Reading a Minibinder Interface, Edit by Edit

The target is a VCBS repeat-containing protein from an unclassified Acinetobacter, or possibly one domain of it: MNQQGPSKAAEQLQQAVHSYTQDQATYLKAFDDLNGDGVDDAVVLLQGPDWCGSGGCTMLIFRGLDQQEFQLVNKVTVAGPQIYVLSATSQGWKNLAVYSKGNGTVVLKFNGQAYPSNPSLLPKETAKFAPESFKLLIGQD

The starting binder has 64 residues: SNYELYYILIYQLRTHPKFLKQNPELKPLYDKFVRNVEKGIDDKEQEKIMDKLDEAFNDWLMAQ

Predicted complex (target, then binder):
Amino acid sequence: MNQQGPSKAAEQLQQAVHSYTQDQATYLKAFDDLNGDGVDDAVVLLQGPDWCGSGGCTMLIFRGLDQQEFQLVNKVTVAGPQIYVLSATSQGWKNLAVYSKGNGTVVLKFNGQAYPSNPSLLPKETAKFAPESFKLLIGQD
Amino acid sequence: SNYELYYILIYQLRTHPKFLKQNPELKPLYDKFVRNVEKGIDDKEQEKIMDKLDEAFNDWLMAQ
Repeated sequence: MNQQGPSKAAEQLQQAVHSYTQDQATYLKAFDDLNGDGVDDAVVLLQGPDWCGSGGCTMLIFRGLDQQEFQLVNKVTVAGPQIYVLSATSQGWKNLAVYSKGNGTVVLKFNGQAYPSNPSLLPKETAKFAPESFKLLIGQD
Repeated sequence: SNYELYYILIYQLRTHPKFLKQNPELKPLYDKFVRNVEKGIDDKEQEKIMDKLDEAFNDWLMAQ
């Protein structure tokens, strides 16, 4: 698109994010169909001193609804700076990979209601030999 | 699985070549890590190499 305006999805996501933050927080965002229902969901990495500490920033996951509305699924504390989406799924939602200071890069698996909210508490995966594709969702190369 | 994470780390270091330029002491460890992935080695030593490189890279990236 040659135009400079944000998409409808970006505008609706901003409303959902600022409804959560109760401020004009800046953030990074990515859209992906995480739950396979044909409607893009969203991942948000909040920015700024209110939402970031020495180990990372607050990440929000939103389920996409009809008419490009977004419903908060949950927050994940202390994530980033790069977030990956994996092709493998858990409970119908794609797995995510995030770095957790003090624990390492871990896989977040949806449990039917939410992703794990604190990556620092997750066990590391045991050795498994199933290669899977991944995509950088949020972050700079 | 550990292989997903190993491939992610390799991707990260290949797309951020300044990391090893600024941390050249880690180059031998990275080379061993890649060689082990190519050979299908996923033992405790490889997990420790992963942890060290993962921490170093992410600390470096956050400081950029």

The target site includes strands carrying Tyr84, Tyr99, Thr105 and Phe134, loops carrying Pro81, Gln82 and Lys128, and a tail ending in Gln140 and Asp141. All structures and binding outcomes here are computed, not measured. Each design is made from the best so far, the working design, and compared with it. We begin with a binder that has no reliable placement on the target.

How does L61Y, in the binder's fourth helix, compare with the start? Leu61 has no known contacts yet. The design probably matches the start, which we keep. The larger, polar ring still leaves the binder unplaced.

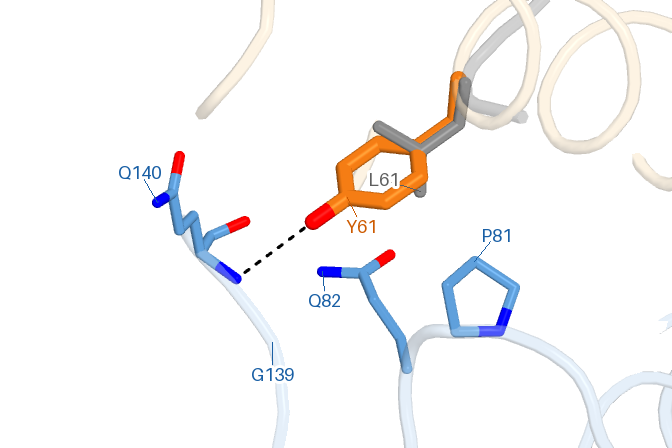
L61Y near target Pro81, Gln82 and Gln140, with the old side chain gray, the new one orange and the target blue. Here and below, any dashes link polar atoms that lie close in one sampled model; the text goes by what most predictions agree on, which may be fewer bonds.

What should we expect from D42E, lengthening a loop acid, with F57W, enlarging a ring in the fourth helix? Binding is likely impaired. With no settled pose before or after, contacts cannot tell us why.

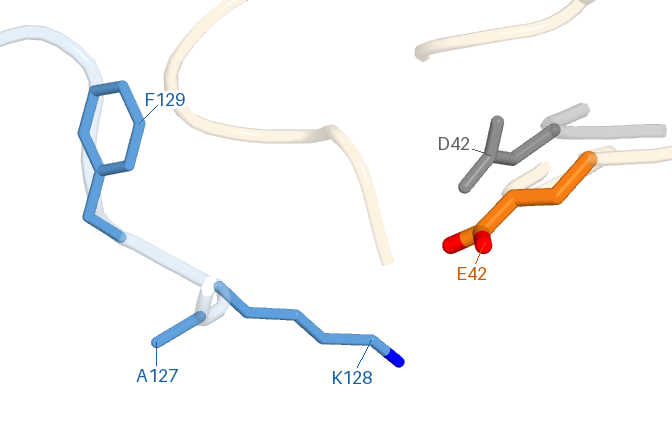
D42E near target Ala127, Lys128 and Phe129.

Is binding lost with I8V, in the first helix, and L61K? Yes, it is predicted to decline. Both edits trim hydrophobic surface, which may matter, but again there is no dependable pose to inspect.

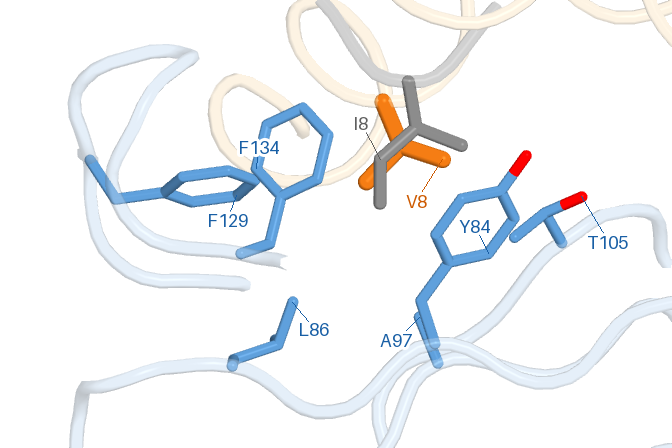
I8V near target Tyr84, Phe129 and Phe134.

How does S1W fare, replacing the small serine at the binder's flexible tip? It probably outperforms the start and becomes the working design. A pose now emerges: Trp1 lies against target Lys128 and forms a backbone-to-backbone hydrogen bond with Ala127. A broad ring on lysine's long carbon chain plausibly helps settle the binder.

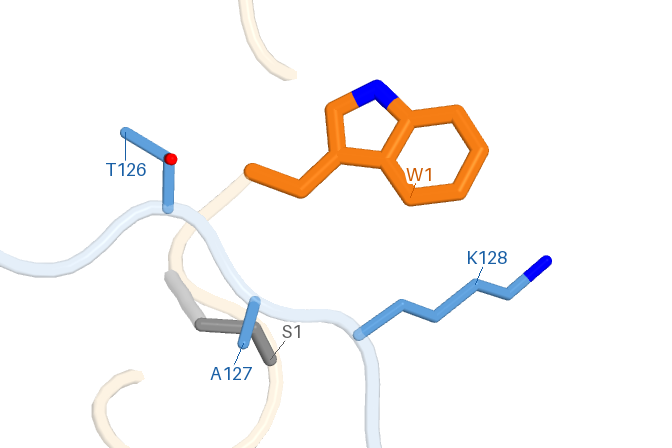
S1W near target Thr126, Ala127 and Lys128, with the old binder laid onto the new pose.

What do we expect of Y7L with F57I? Binder Tyr7 rests on target Pro131, while Phe57 grazes Gln82. Binding is likely impaired, and the pose becomes uncertain. Aromatic rings stack well on proline, which leucine may imitate poorly, though either edit could be responsible.

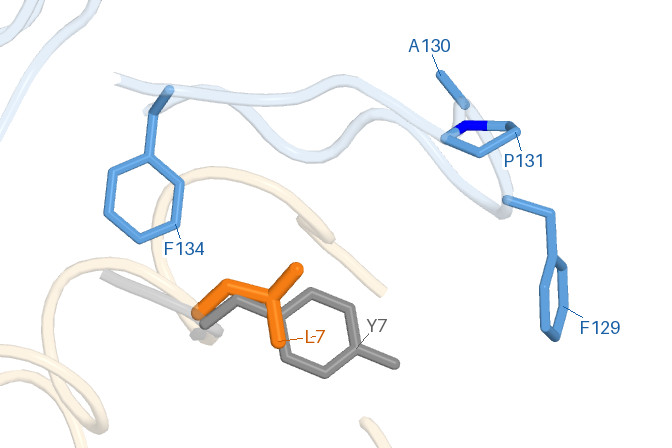
Y7L near target Phe129, Pro131 and Phe134.

Is binding lost with Y7L, Y11F, E55Y and M62D? Binder Tyr7 touches target Pro131, Tyr11 meets Tyr84 and Phe134, Glu55 brushes Tyr99, and Met62 lies on Gly80 and Tyr99. Yes, predicted binding falls sharply, and no clear pose survives. Putting a charge where methionine packed is one suspect among four.

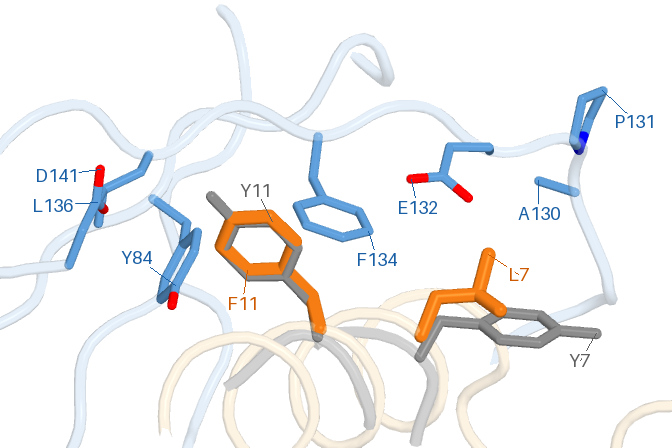
Y11F and Y7L near target Tyr84, Pro131, Phe134 and Asp141.

How do W1S, E55D, N58Q and M62A compare? Binder Trp1 holds target Ala127 and Lys128, and the other three all reach Tyr99, Glu55 only just, with Met62 also on Gly80. The design probably underperforms by a wide margin. The pose dissolves, perhaps because packing is removed at both ends of the chain at once.

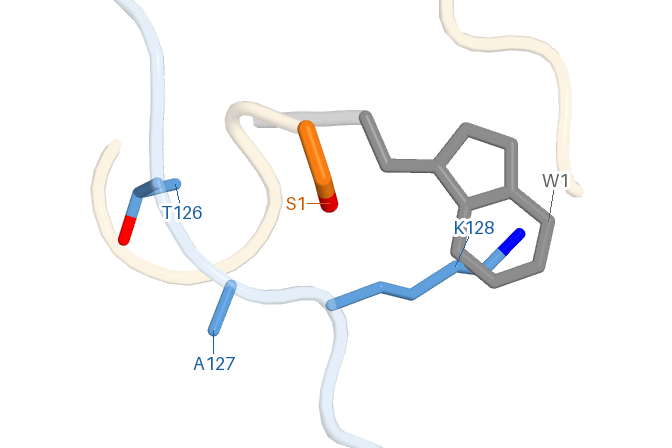
W1S near target Thr126, Ala127 and Lys128.

What is the outlook for H16P? Binder His16, just past the first helix, hydrogen-bonds to the backbone of target Gln140 and leans on Asp141. Binding is likely much impaired, with no reliable pose left. Proline cannot donate a hydrogen bond and restricts the backbone, so it probably breaks this hold on the target's tail.

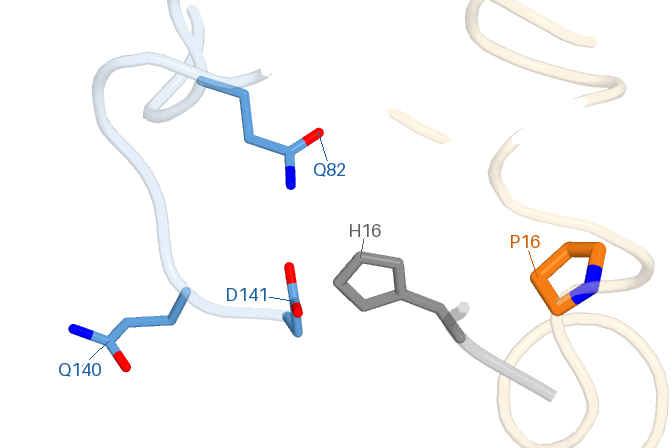
H16P near target Gln82, Gln140 and Asp141, with the variant laid onto the earlier pose.

Is binding lost with N2Q and L61Y? Binder Asn2 hydrogen-bonds to the backbone of target Glu125, and Leu61 sits on Pro81 and Gln82. No, a gain is predicted, and this becomes the working design. Gln2 only skims Ala127 and Phe129, and binder Met62 leaves Tyr99, but Tyr61 keeps leucine's packing and adds a hydrogen bond to the Gln140 backbone. That bond is an attractive explanation, though L61Y alone made little difference to the unplaced start and N2Q may contribute.

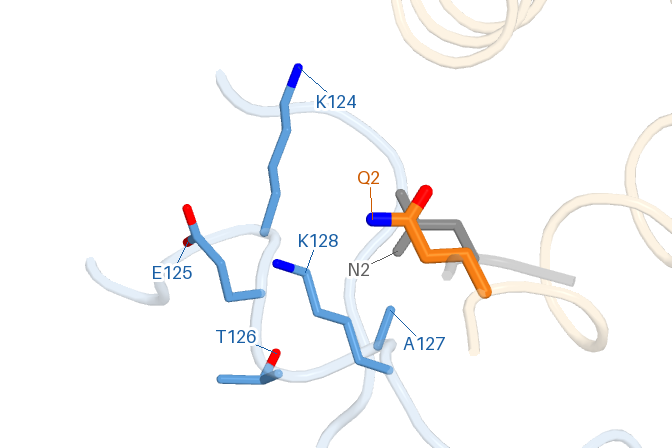
N2Q near target Glu125, Ala127 and Lys128.

How does W1S with N58Q fare? Binder Trp1 lies on target Lys128, and Asn58 on Tyr99. It probably underperforms the working design. Ser1 now touches Phe129, while Gln58 keeps Tyr99 and gains a hydrogen bond to Gln82. Losing the ring may outweigh that bond in this setting, but the two effects are not separated.

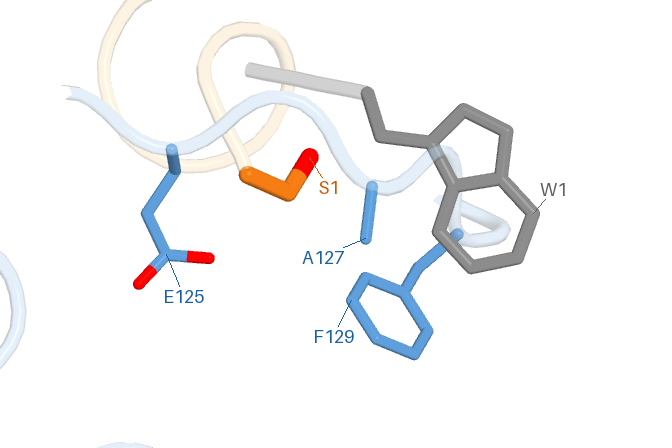
W1S near target Glu125, Ala127 and Phe129, with the old binder laid onto the new pose.

What should M62L do, where the binder's methionine rests on target Pro81? Binding is likely impaired. Leu62 touches the same proline, so the contacts leave the decline unexplained.

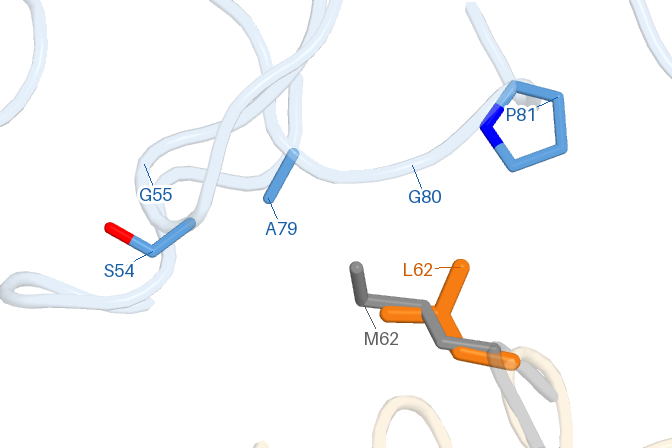
M62L near target Ala79, Gly80 and Pro81.

Is binding lost with L5D? Binder Leu5, in the opening loop, packs against target Thr105 and Val107. Yes, the predicted loss is large, and the binder no longer has a clear placement. Aspartate probably pays heavily to shed water beside these largely nonpolar side chains.

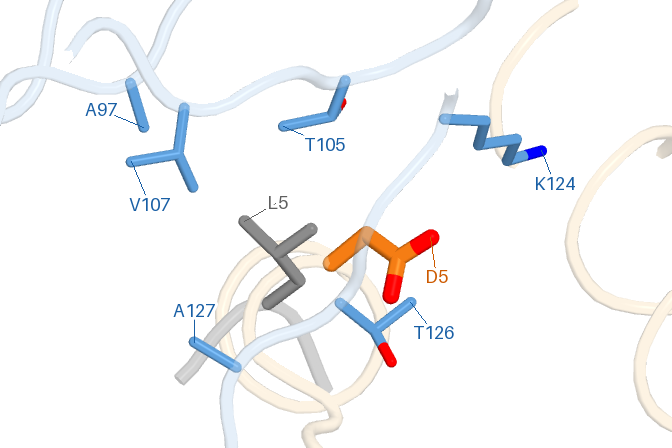
L5D near target Thr105, Val107 and Lys124.

How do Y3H, D54E, N58Q and M62L compare? Binder Tyr3 touches target Pro131, Asp54 and Asn58 flank Tyr99, and Met62 meets Pro81. Asp54 also hydrogen-bonds to Thr105 and its backbone. The combination probably outperforms the working design and replaces it. Glu54 and Leu62 preserve the old contacts, Gln58 adds a hydrogen bond to Gln82, His3 merely brushes Ala127, and binder Asp59 loses a salt bridge to target Lys101. Longer polar side chains may span the gap better, but no single edit earns the credit. Notice that M62L, unfavorable alone, is carried along.

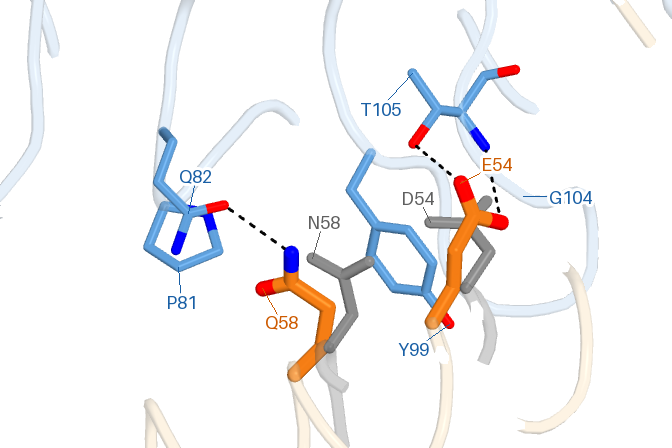
D54E and N58Q near target Gln82, Tyr99 and Thr105.

What do we expect from W1S with M50I? Binder Trp1 now only grazes target Thr126, and Met50, in the fourth helix, has no lasting target contact. Binding is likely improved, and we adopt this design. Neither new residue holds the target, yet binder Tyr7 gains packing on Lys128 and Ile8 on Phe129. The opening loop may have reseated, with the tryptophan dispensable once it had left Lys128, or Ile50 may act through the binder's fold.

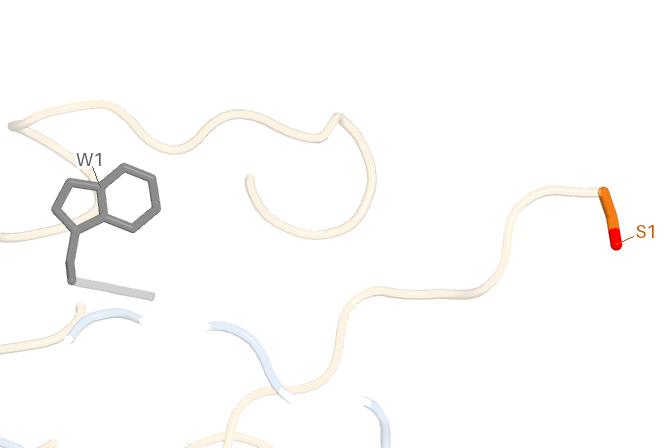
W1S, with the old binder laid onto the new pose and no target residue close enough to draw.

Is binding lost with H16A, E54D, E55K and F57M? Binder His16 holds target Gln140 and Asp141, Glu54 engages Tyr99 and Thr105, and Glu55 and Phe57 lightly touch Tyr99 and Gln82 respectively. Yes, predicted binding drops steeply and the pose becomes unreliable. Aspartate served at position 54 earlier, so losing histidine is a likelier cause, though unproven.

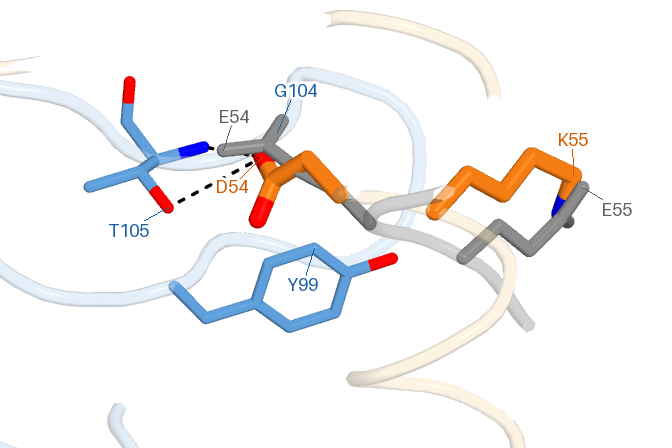
E54D and E55K near target Tyr99, Gly104 and Thr105.

How does H16T with Q58W fare? Binder His16 grips the target's tail, while Gln58 bonds to Gln82 and rests on Tyr99. It probably underperforms badly. Thr16 makes no lasting contact, and Trp58 covers Pro81, Gln82 and Tyr99 without the hydrogen bond. Binder Tyr11 and Gln12 also lose their bonds to target Asp141 and Tyr84, and Tyr61 leaves Gln82. Extra bulk apparently cannot replace this polar network.

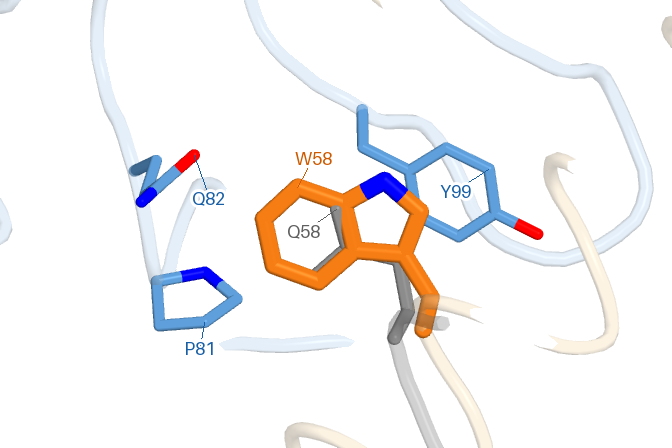
Q58W near target Pro81, Gln82 and Tyr99.

What is the outlook for Y11F with Y61M? Binder Tyr11 packs on target Tyr84, Phe134 and Asp141, hydrogen-bonding to the last. Tyr61 covers Pro81 and Gln82 and bonds to the Gln140 backbone. Binding is likely much impaired. Phe11 keeps only the two aromatic neighbors, Met61 simply touches Gln140, and binder Leu62 slips off Pro81. Both hydroxyls are gone, which suggests that tethering the target's tail matters.

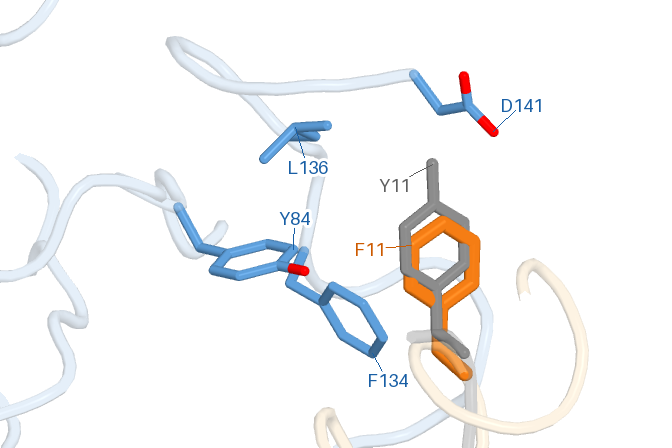
Y11F near target Tyr84, Phe134 and Asp141.

Is binding lost with E54R? Binder Glu54 lies on target Tyr99 and hydrogen-bonds to Thr105. Yes, a large decline is predicted. Arg54 keeps both contacts and even adds Gly104, so lost contacts are not the explanation. Since both acids work here, the reversed charge or extra bulk is probably at fault.

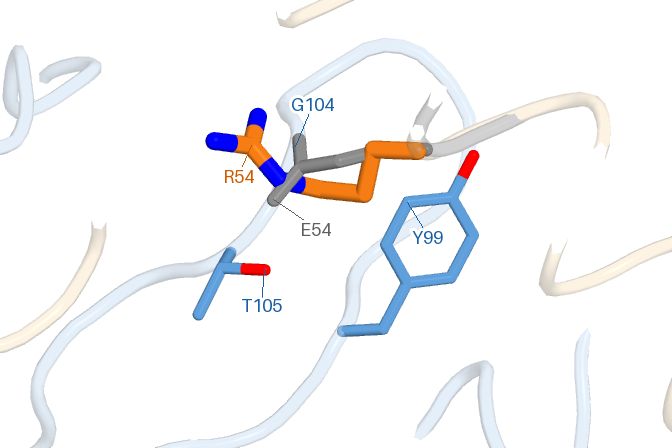
E54R near target Tyr99, Gly104 and Thr105.

How do Y7R, I8D, T15P and E55A compare? Binder Tyr7 rests on target Lys128, Ile8 nestles among Tyr84, Phe129 and Phe134, Thr15 touches Asp141, and Glu55 skims Tyr99. The design probably underperforms by far, with no dependable pose. An acid among aromatic rings, a positive charge beside lysine and a proline in a helix could each do harm.

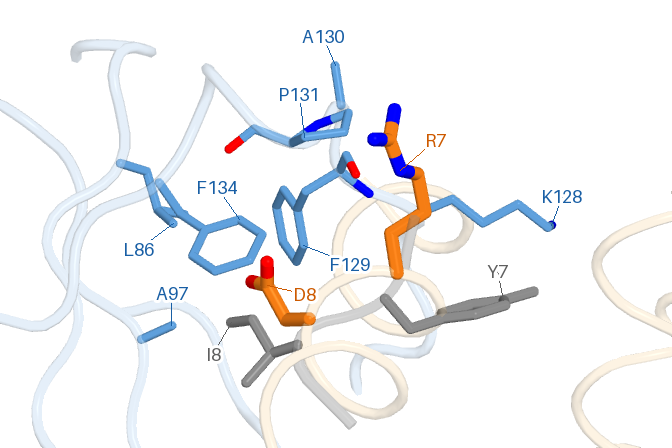
I8D and Y7R near target Lys128, Phe129 and Phe134, with the variant laid onto the earlier pose.

The best design overall is the one produced by W1S with M50I. It carries N2Q, Y3H, M50I, D54E, N58Q, L61Y and M62L, with serine restored at position 1, and is predicted to bind far better than the start, through a well-defined interface.

Its sequence is: SQHELYYILIYQLRTHPKFLKQNPELKPLYDKFVRNVEKGIDDKEQEKIIDKLEEAFQDWYLAQ

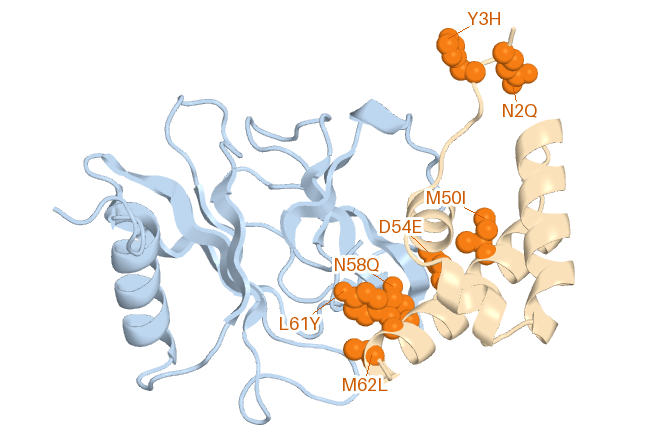
The final complex, with the target pale blue, the binder pale orange and side chains that differ from the start as orange spheres.

So what does this target want? The predictions favor hydrophobic and aromatic side chains at binder positions 5 to 8 and 11. Leu5 and Tyr7 lie on target Lys128, Tyr6 covers Pro131 and Phe134 while pairing its backbone with Phe129, and Ile8 and Tyr11 meet the aromatic patch around Tyr84. They also favor hydrogen bonds to the target's tail from binder Tyr11, His16 and Tyr61, and to target Gln82 from Gln12 and Gln58. Along the fourth helix, they favor an acid at 54 facing target Tyr99 and Thr105, and packing from 61 and 62 on Pro81. Binder Asp42 and Asp51 add modelled salt bridges to target Lys128 and Lys124.

The clearest things to avoid, each tested alone, are aspartate at 5, proline at 16 and arginine at 54. Combined edits also caution against other replacements for His16, a charge at 8, and giving up the tyrosines at 11 and 61 together. Tryptophan at position 1 appears useful only while it has a surface to rest on.